User: A glutamate on a helix, touched by all three binding loops of a nanobody, sits at the heart of this site on a DUF4168 domain-containing protein from Flavobacteriales.

Target: MKKLFLTLTLALASTALFAQIPSMNSMGIDPGKQTDMLMEQLASKIDMSDEQVAKMTDIHNEFFKAADKIVESGTMEQMNKLMGEKDSKVQSLLSKEDFIKYKEVTKQSTGALLDKMRKKSKE

Starting nanobody: DVQLVESGGGVVQPGGSLRLSCVASGYSFSKYMMGWYRQAPGKEREKVAHIFSGGNIKYADSAKGRFTISRDESKNTVYLQMNSLRPEDTAAYYCRAYRFSKQESYWGQGTLVTVSS

The predicted pose of the binder on its target:
């Protein structure tokens, strides 16, 4: 049941308020939706130029897409490397102060991805 | 596609109030950040207010304390309540819907606000 899962809504990075995963397939995280949720939180707390928004969006579209594949068929080492590469790219785009805010905003979604990896490794 | 229609513009005296509306059609706009922008003659378009899909709100400095943005999901509508209007608020006001992951933007046709004696 670990197919490609293009489901609505993810509990952690998606406002668990909607908490709806289409009954099917089910544990999938829609990478675009995760990017939308993250970028909305960031844009409400950090003043970013249009160029920064576009680059941050590209980074996170790629990150969530890659993270989804790693959760499905990858290793914790691959996830940690992916997270580090993402953070390096973001750090180069933001001021030091804004990068601290970025890390605070992403703390919960990072933990959720690591938890998924831990659960998968016990299967 | 998302289509946006603004209304509520008009002519008012300094100190007056107006309420702008932006009705979205085509499908639920709950996935979009909604915003108001304005463009005065001969000037660049500027941000006025954003309301994010999660409910967070951000105002431009020129709007703080005088303007209020809100959204009504049941009516697919975003409002801009403008109080204490000044002549420098005279502009065409545009509604925008934006979705970050798609870098996708939709604009309304605009509604005119004129603040003059």
């Amino acid at each position: 049941m670990k197919k490609l899962f293009l489901t609505l809504t993810l509990a952690l990075a998606s406002t668990a308020l909607f908490a709806q995963i289409p009954s099917m397939n089910s544990m999938g995280i829609d990478p675009g939706k995760q990017t939308d949720m993250l970028m909305e939180q960031l844009a409400s707390k950090i003043d970013m130029s249009d160029e920064q928004v576009a680059k941050m969006t590209d980074i996170h579209n790629e990150f969530f897409k890659a993270a989804d594949k790693i959760v499905e068929s990858g290793t914790m080492e691959q996830m940690n490397k992916l997270m580090g590469e993402k953070d390096s790219k973001v750090q180069s785009l933001l001021s030091k102060e804004d990068f601290i805010k970025y890390k605070e905003v992403t703390k919960q979604s990072t933990g959720a991805l690591l938890d998924k990896m831990r659960k998968k490794s016990k299967e | 596609d998302v289509q946006l229609v603004e209304s509520g513009g008009g002519v008012v005296q300094p100190g007056g109030s107006l309420r702008l509306s932006c009705v979205a059609s085509g499908y639920s706009f709950s996935k979009y950040m909604m915003g108001w922008y304005r463009q005065a003659p001969g000037k660049e378009r500027e941000k006025v207010a954003h309301i994010f899909s999660g409910g967070n709100i951000k105002y431009a400095d020129s709007a703080k304390g005088r303007f209020t943005i809100s959204r009504d999901e049941s009516k697919n509508t975003v409002y801009l309540q403008m109080n204490s209007l000044r002549p420098e608020d005279t502009a065409a006001y545009y509604c925008r819907a934006y979705r970050f992951s798609k870098q996708e933007s939709y604009w309304g046709q605009g509604t005119l606000v004129t603040v003059s004696s």

How do they meet?

Advisor: That glutamate is the target's Glu40, on an acidic face that includes Asp36, Asp47 and Asp58. The binder reaches it with Met33 in CDR1, Phe52 and Ser53 in CDR2, and Phe100 in CDR3, numbered sequentially along the chain. Every structure and outcome here is computed, and none is measured.

User: Binder Ser53 hydrogen-bonds to target Glu40, which Gly54 grazes. What does swapping Ser53 to Thr and Gly54 to Gln do to binding?

Advisor: It strengthens predicted binding, and this becomes the working design. Thr53 keeps the hydrogen bonds and also rests against Glu40, while Gln54 brushes target Met37, Glu40 and Gln41. Binder Met33 loses its backbone bond to Glu40. The added packing may help, but neither swap is isolated.

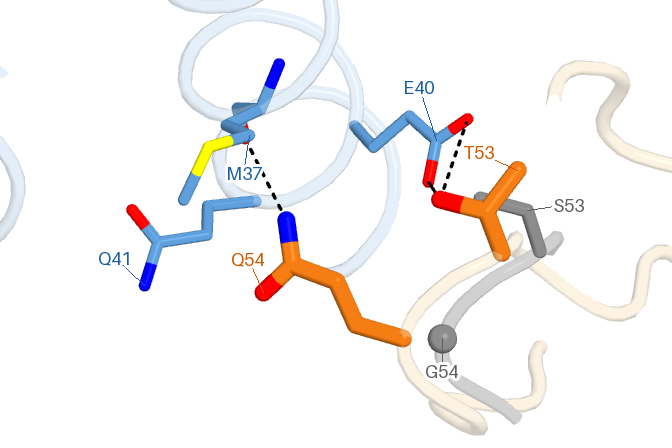
Ser53 to Thr and Gly54 to Gln, old side chains gray and new ones orange, with target Met37, Glu40 and Gln41 in blue. Throughout, dashed lines are the polar contacts of just the one model drawn; some don't hold up in repeat predictions, and the text doesn't count them.

User: Binder Asn56 hydrogen-bonds to target Ser44, and Phe100 lies against target Met39, Glu40, Ala43 and Val53. Does Asn56 to His with Phe100 to Trp make a stronger partner?

Advisor: No, a far weaker one is predicted. His56 only skims Ser44, while Trp100 keeps the old ring's neighbours and adds target Asp36. The lost hydrogen bond or the bulkier ring could be responsible.

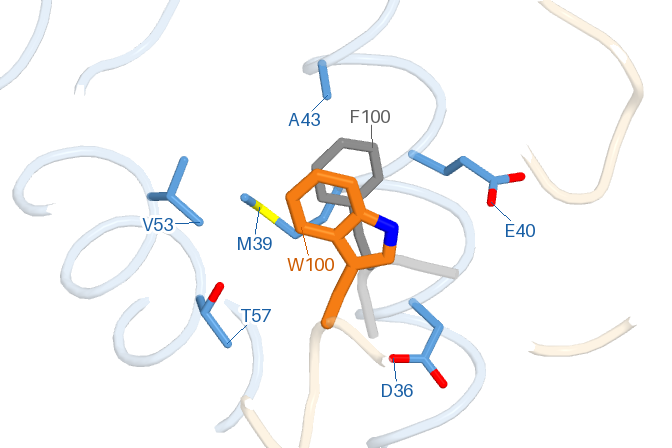
Phe100 to Trp, with target Asp36, Met39, Glu40, Ala43 and Val53.

User: Binder Arg99 forms a salt bridge with target Asp36. Would Arg99 to Gln, with the neighbouring Phe100 to Ile, strengthen the grip?

Advisor: No, the modelled grip weakens sharply. Gln99 hardly reaches Asp36, and Ile100 meets target Met39, Glu40 and Thr57 but leaves Ala43 and Val53. A smaller, branched side chain may fail to span the patch that the ring covers.

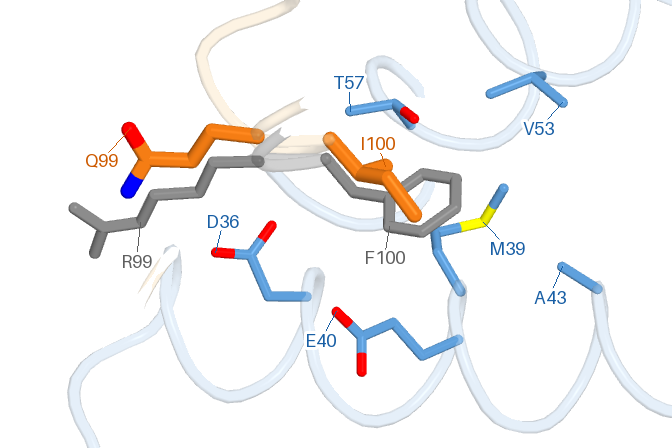
Arg99 to Gln and Phe100 to Ile, with target Asp36, Met39, Glu40 and Thr57.

User: Binder Gln54 has only glancing contacts around target Glu40, where Phe100 sits closely. Were the binder to carry Gln54 to Ile and Phe100 to Ile, how would it fare?

Advisor: Likely far worse than the working design. The prediction finds no reliable placement, so there are no contacts to interpret, though the missing ring is again a suspect.

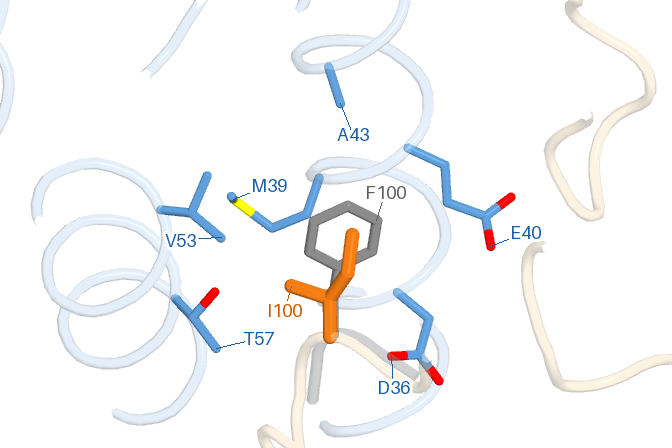
Phe100 to Ile, laid onto the earlier pose beside target Met39, Glu40, Ala43 and Val53.

User: Binder Phe29 has no lasting target contact, and Arg99 pairs with target Asp36. How do Phe29 to Val and Arg99 to Lys affect recognition?

Advisor: Predicted recognition looks essentially the same, so neither is kept. Val29 stays off the target, Lys99 leans on Asp36 without a salt bridge, and the pose shifts. The bridge may be dispensable.

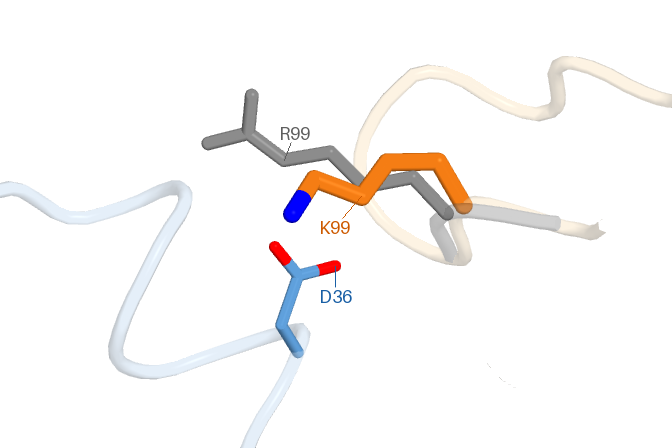
Arg99 to Lys, with target Asp36.

User: Binder Phe52 covers target Glu40, Ala43 and Ser44. Ser101 nestles against target Gly32 and Thr35, hydrogen-bonding to Gly32, Asp36 and Asn61. How's binding affected by Phe52 to Trp and Ser101 to Glu?

Advisor: Very negatively, by prediction. Trp52 covers the same residues. Glu101 keeps the backbone bonds to Asp36 and Asn61, but loses the serine's other hydrogen bonds and puts negative charge beside Asp36. Repulsion is a plausible cause, although the larger ring may contribute.

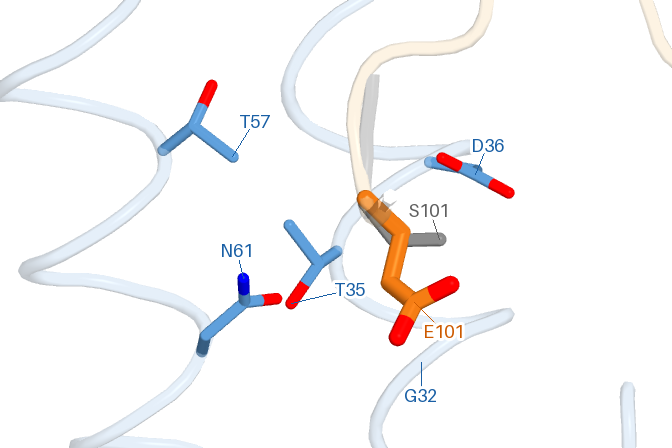
Ser101 to Glu, with target Gly32, Thr35, Asp36 and Asn61.

User: What does binder Arg99 to Ile do alone, given the arginine's salt bridge to target Asp36?

Advisor: Nothing notable; computed binding holds steady, and the working design keeps arginine. Ile99 just grazes Asp36, while the binder's framework Lys47 gains a hydrogen bond to the backbone of target Met48. Salt bridges often yield little because both charges must shed water, which may apply here.

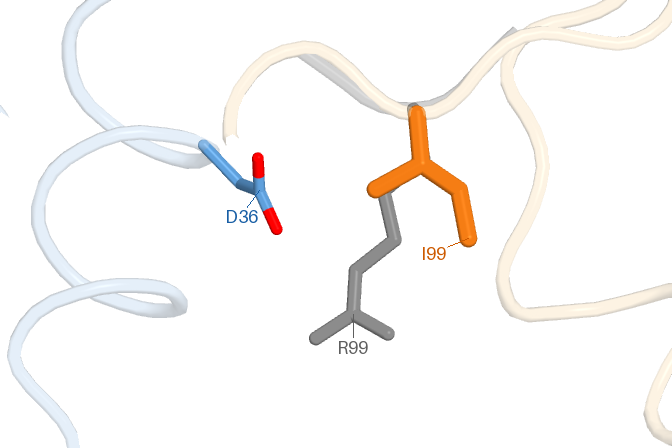
Arg99 to Ile, with target Asp36.

User: The binder's Phe52 and Phe100 both press against target Glu40 and Ala43. Does Phe52 to Glu with Phe100 to Asn give the target a stronger partner?

Advisor: No, a much weaker one is expected, with no dependable pose. Trading both rings for polar groups probably removes hydrophobic contact, and Glu52 would bring an acid near target Glu40.

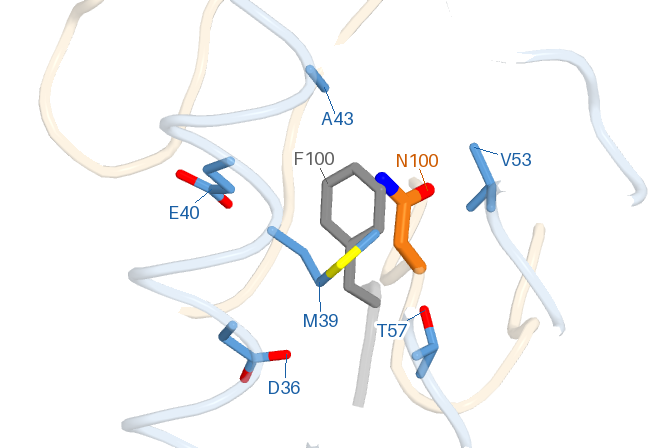
Phe100 to Asn, laid onto the earlier pose beside target Met39, Glu40, Ala43 and Val53.

User: Binder Thr53 hydrogen-bonds to target Glu40, and Arg99 bridges to target Asp36. Would Thr53 to Val and Arg99 to Gln tighten the grip?

Advisor: No, predicted binding stays roughly where it is, and the working design stands. The valine keeps the backbone bond and packing with Glu40, and Gln99 hydrogen-bonds to Asp36. Valine resembles threonine without its hydroxyl, so shape may matter more here than that side-chain bond.

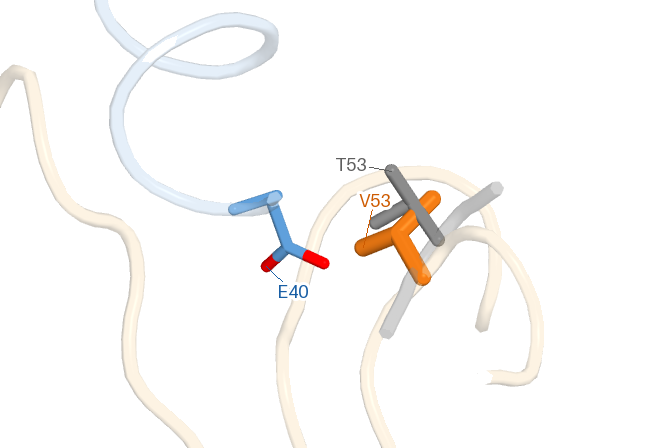
Thr53 to Val, with target Glu40.

User: Binder Tyr98 lightly brushes target Val53. With Tyr98 to Gln, how would the design fare?

Advisor: Better, according to the prediction, so it becomes the working design. Gln98 makes no steady target contact. Elsewhere, binder Arg96 gains a salt bridge to target Asp50, Lys47 bonds to the backbone of target Met48, and Met33 settles against target Glu40, though Phe100 leaves target Ala43. The benefit seems indirect, perhaps because removing the bulky tyrosine lets the surfaces fit together differently.

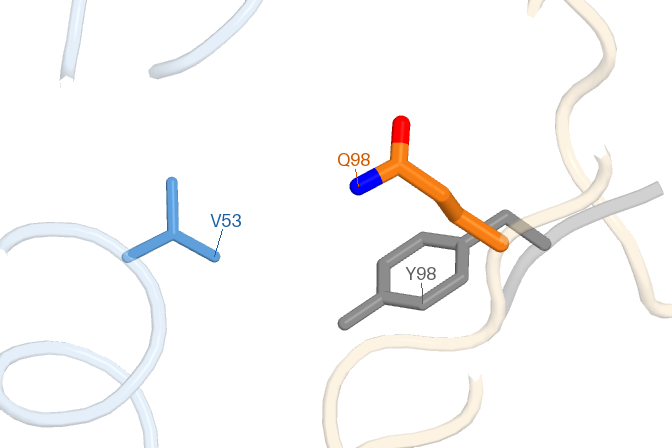
Tyr98 to Gln, with target Val53.

User: Binder Arg96 now pairs with target Asp50, and Ser101 bonds to target Gly32, Asp36 and Asn61. What is the effect of Arg96 to Lys and Ser101 to Thr on recognition?

Advisor: Modelled recognition suffers badly, and no trustworthy pose emerges. Both swaps are conservative, but threonine's methyl may crowd a tight spot, or lysine may not reproduce arginine's pairing geometry.

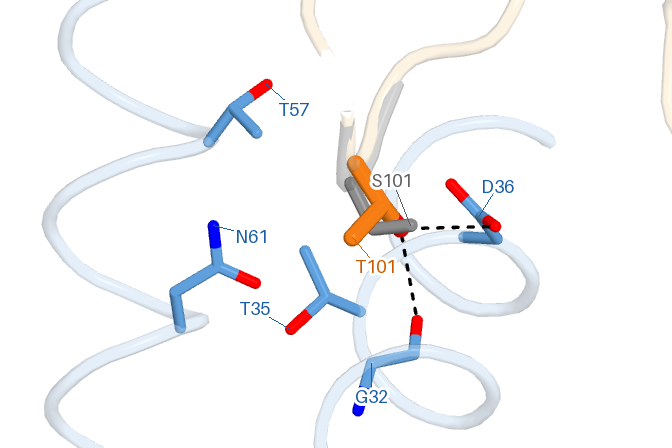
Ser101 to Thr, with target Gly32, Thr35, Asp36 and Asn61.

User: How's binding affected by Arg96 to Gly and Phe100 to Leu, replacing the binder's bridge to target Asp50 and its ring on target Met39, Glu40 and Val53?

Advisor: Negatively, by a large predicted margin. Gly96 has no stable contact, and Leu100 keeps Met39 and Val53 but loses Glu40. Either the missing bridge or the reduced coverage could explain it.

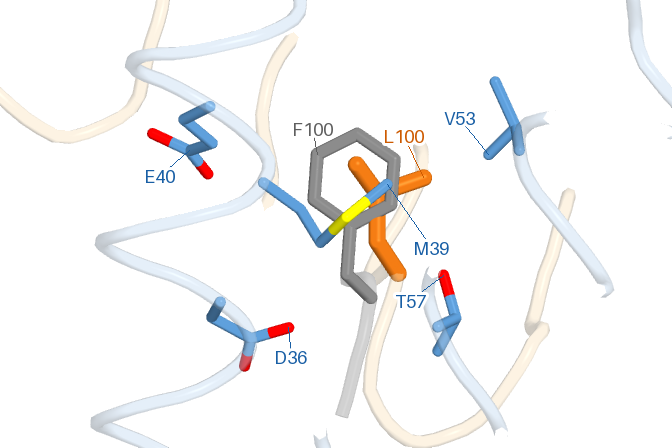
Phe100 to Leu, the old binder laid onto the new pose, with target Met39, Glu40 and Val53.

User: Binder Lys58 contacts target Ala43 and Ser44 and pairs with Asp47. Gln103 lies along target Ala54 and Thr57 and hydrogen-bonds to Ala54 and Asp58. What do Lys58 to Asp and Gln103 to Thr do?

Advisor: They greatly weaken predicted binding, leaving the pose uncertain. The new aspartate would face the target's Asp47 with like charge, and threonine may be too short for glutamine's bonds.

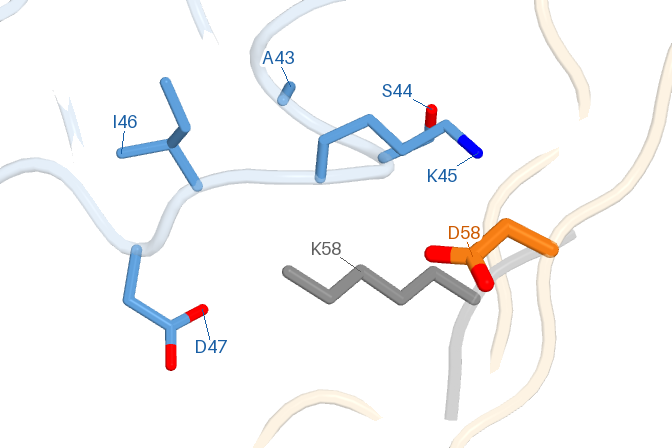
Lys58 to Asp, with target Ala43, Ser44 and Asp47.

User: Binder Thr53 holds target Glu40, while Gln103 reaches target Asp58. Do Thr53 to Asp and Gln103 to Asn make a stronger partner?

Advisor: No, a far weaker one in the prediction, which cannot place the binder reliably. Asp53 probably repels Glu40, and the shorter amide may fall short of its partners.

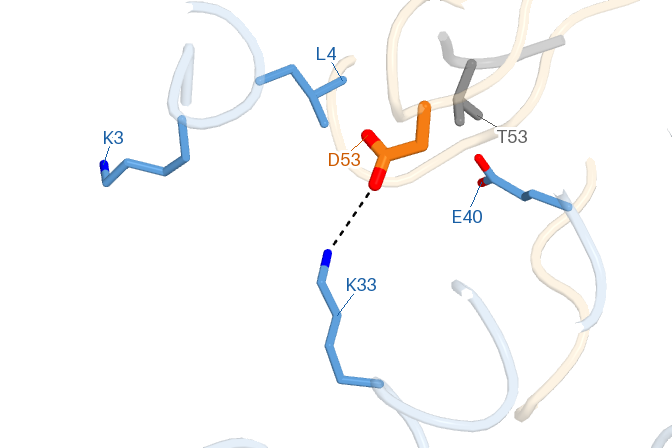
Thr53 to Asp, with target Lys3, Leu4, Lys33 and Glu40.

User: Binder Lys102 makes no consistent contact with the target. Would Lys102 to Arg strengthen the grip?

Advisor: No, computed binding stays about level, and lysine remains. Arg102 finds no steady partner either, which probably explains the indifference.

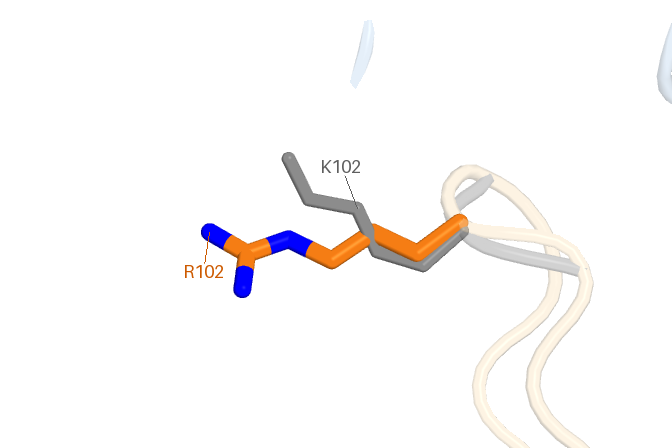
Lys102 to Arg, with no target residue near enough to draw.

User: Binder Met33 rests on target Glu40, and Arg99 still pairs with target Asp36. Were the binder to carry Met33 to Val and Arg99 to Ile, how would it fare?

Advisor: It is predicted to fare better, and both swaps join the working design. Val33 still meets Glu40, Ile99 skims Asp36, and binder Phe100 regains target Ala43. The smaller valine may help that ring settle. Ile99 alone is neutral in an earlier background, but no design isolates Val33, so the credit stays with the pair.

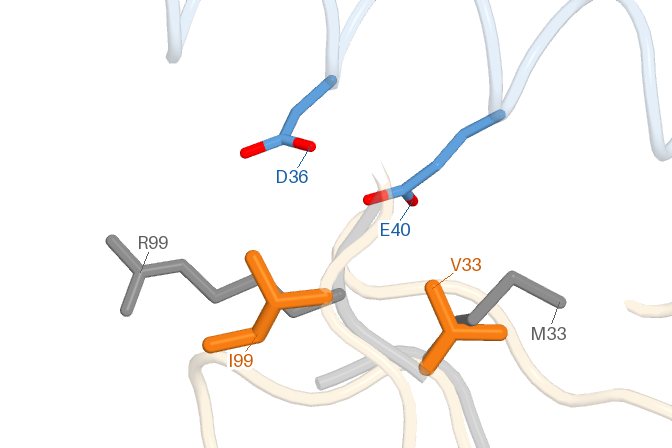
Met33 to Val and Arg99 to Ile, with target Asp36 and Glu40.

User: Binder Phe100 now covers target Met39, Glu40, Ala43 and Val53, with a backbone bond to Asp36. How's binding affected by Phe100 to Ile alone?

Advisor: Negatively, with a large predicted loss. Ile100 keeps only Met39 and Glu40, and binder Ser101 moves off target Gly32 and Thr35. This single swap suggests that the ring both fills the patch and positions the loop around it.

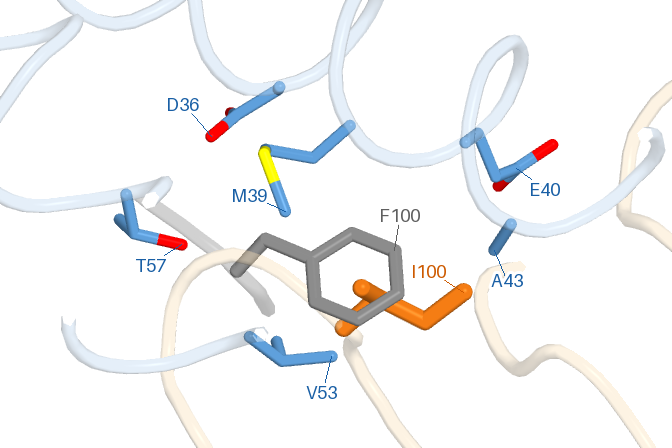
Phe100 to Ile, with target Asp36, Met39, Glu40, Ala43 and Val53.

User: Which design comes out best overall?

Advisor: The one carrying Met33 to Val, Ser53 to Thr, Gly54 to Gln, Tyr98 to Gln and Arg99 to Ile. It is predicted to bind far better than the start, with a confidently modelled interface.

Its sequence: DVQLVESGGGVVQPGGSLRLSCVASGYSFSKYVMGWYRQAPGKEREKVAHIFTQGNIKYADSAKGRFTISRDESKNTVYLQMNSLRPEDTAAYYCRAQIFSKQESYWGQGTLVTVSS

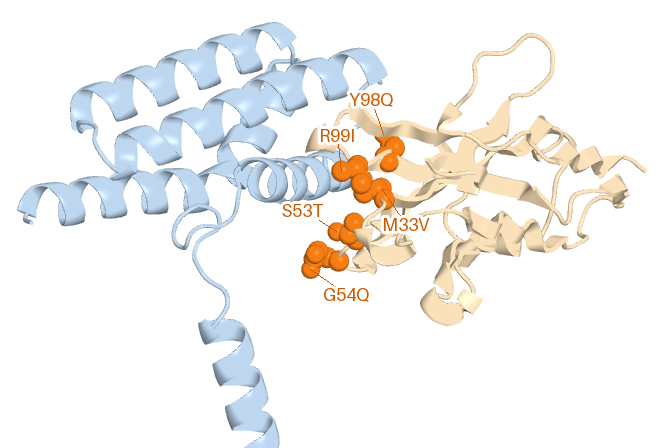
The final complex, target pale blue and binder pale orange, with side chains changed from the start as orange spheres.

User: What does this target want from a binder?

Advisor: The predictions most clearly favor phenylalanine at binder position 100, spanning target Met39, Glu40, Ala43 and Val53. Every design replacing it fares far worse.

From paired swaps, they less certainly favor the binder's small, polar Ser101 beside target Asp36, aromatic Phe52 over target Ala43, and long Gln103 reaching target Asp58. Compact, uncharged side chains at binder 33 and 53 suit target Glu40, while basic Lys47, Lys58 and Arg96 suit the target's stretch from Ser44 to Asp50. Binder position 98 does better with glutamine than tyrosine, and 99 needs no charge.

The predictions argue against enlarging Ser101, shortening Gln103, or presenting acids to this acidic face from binder positions 52, 53, 58 or 101.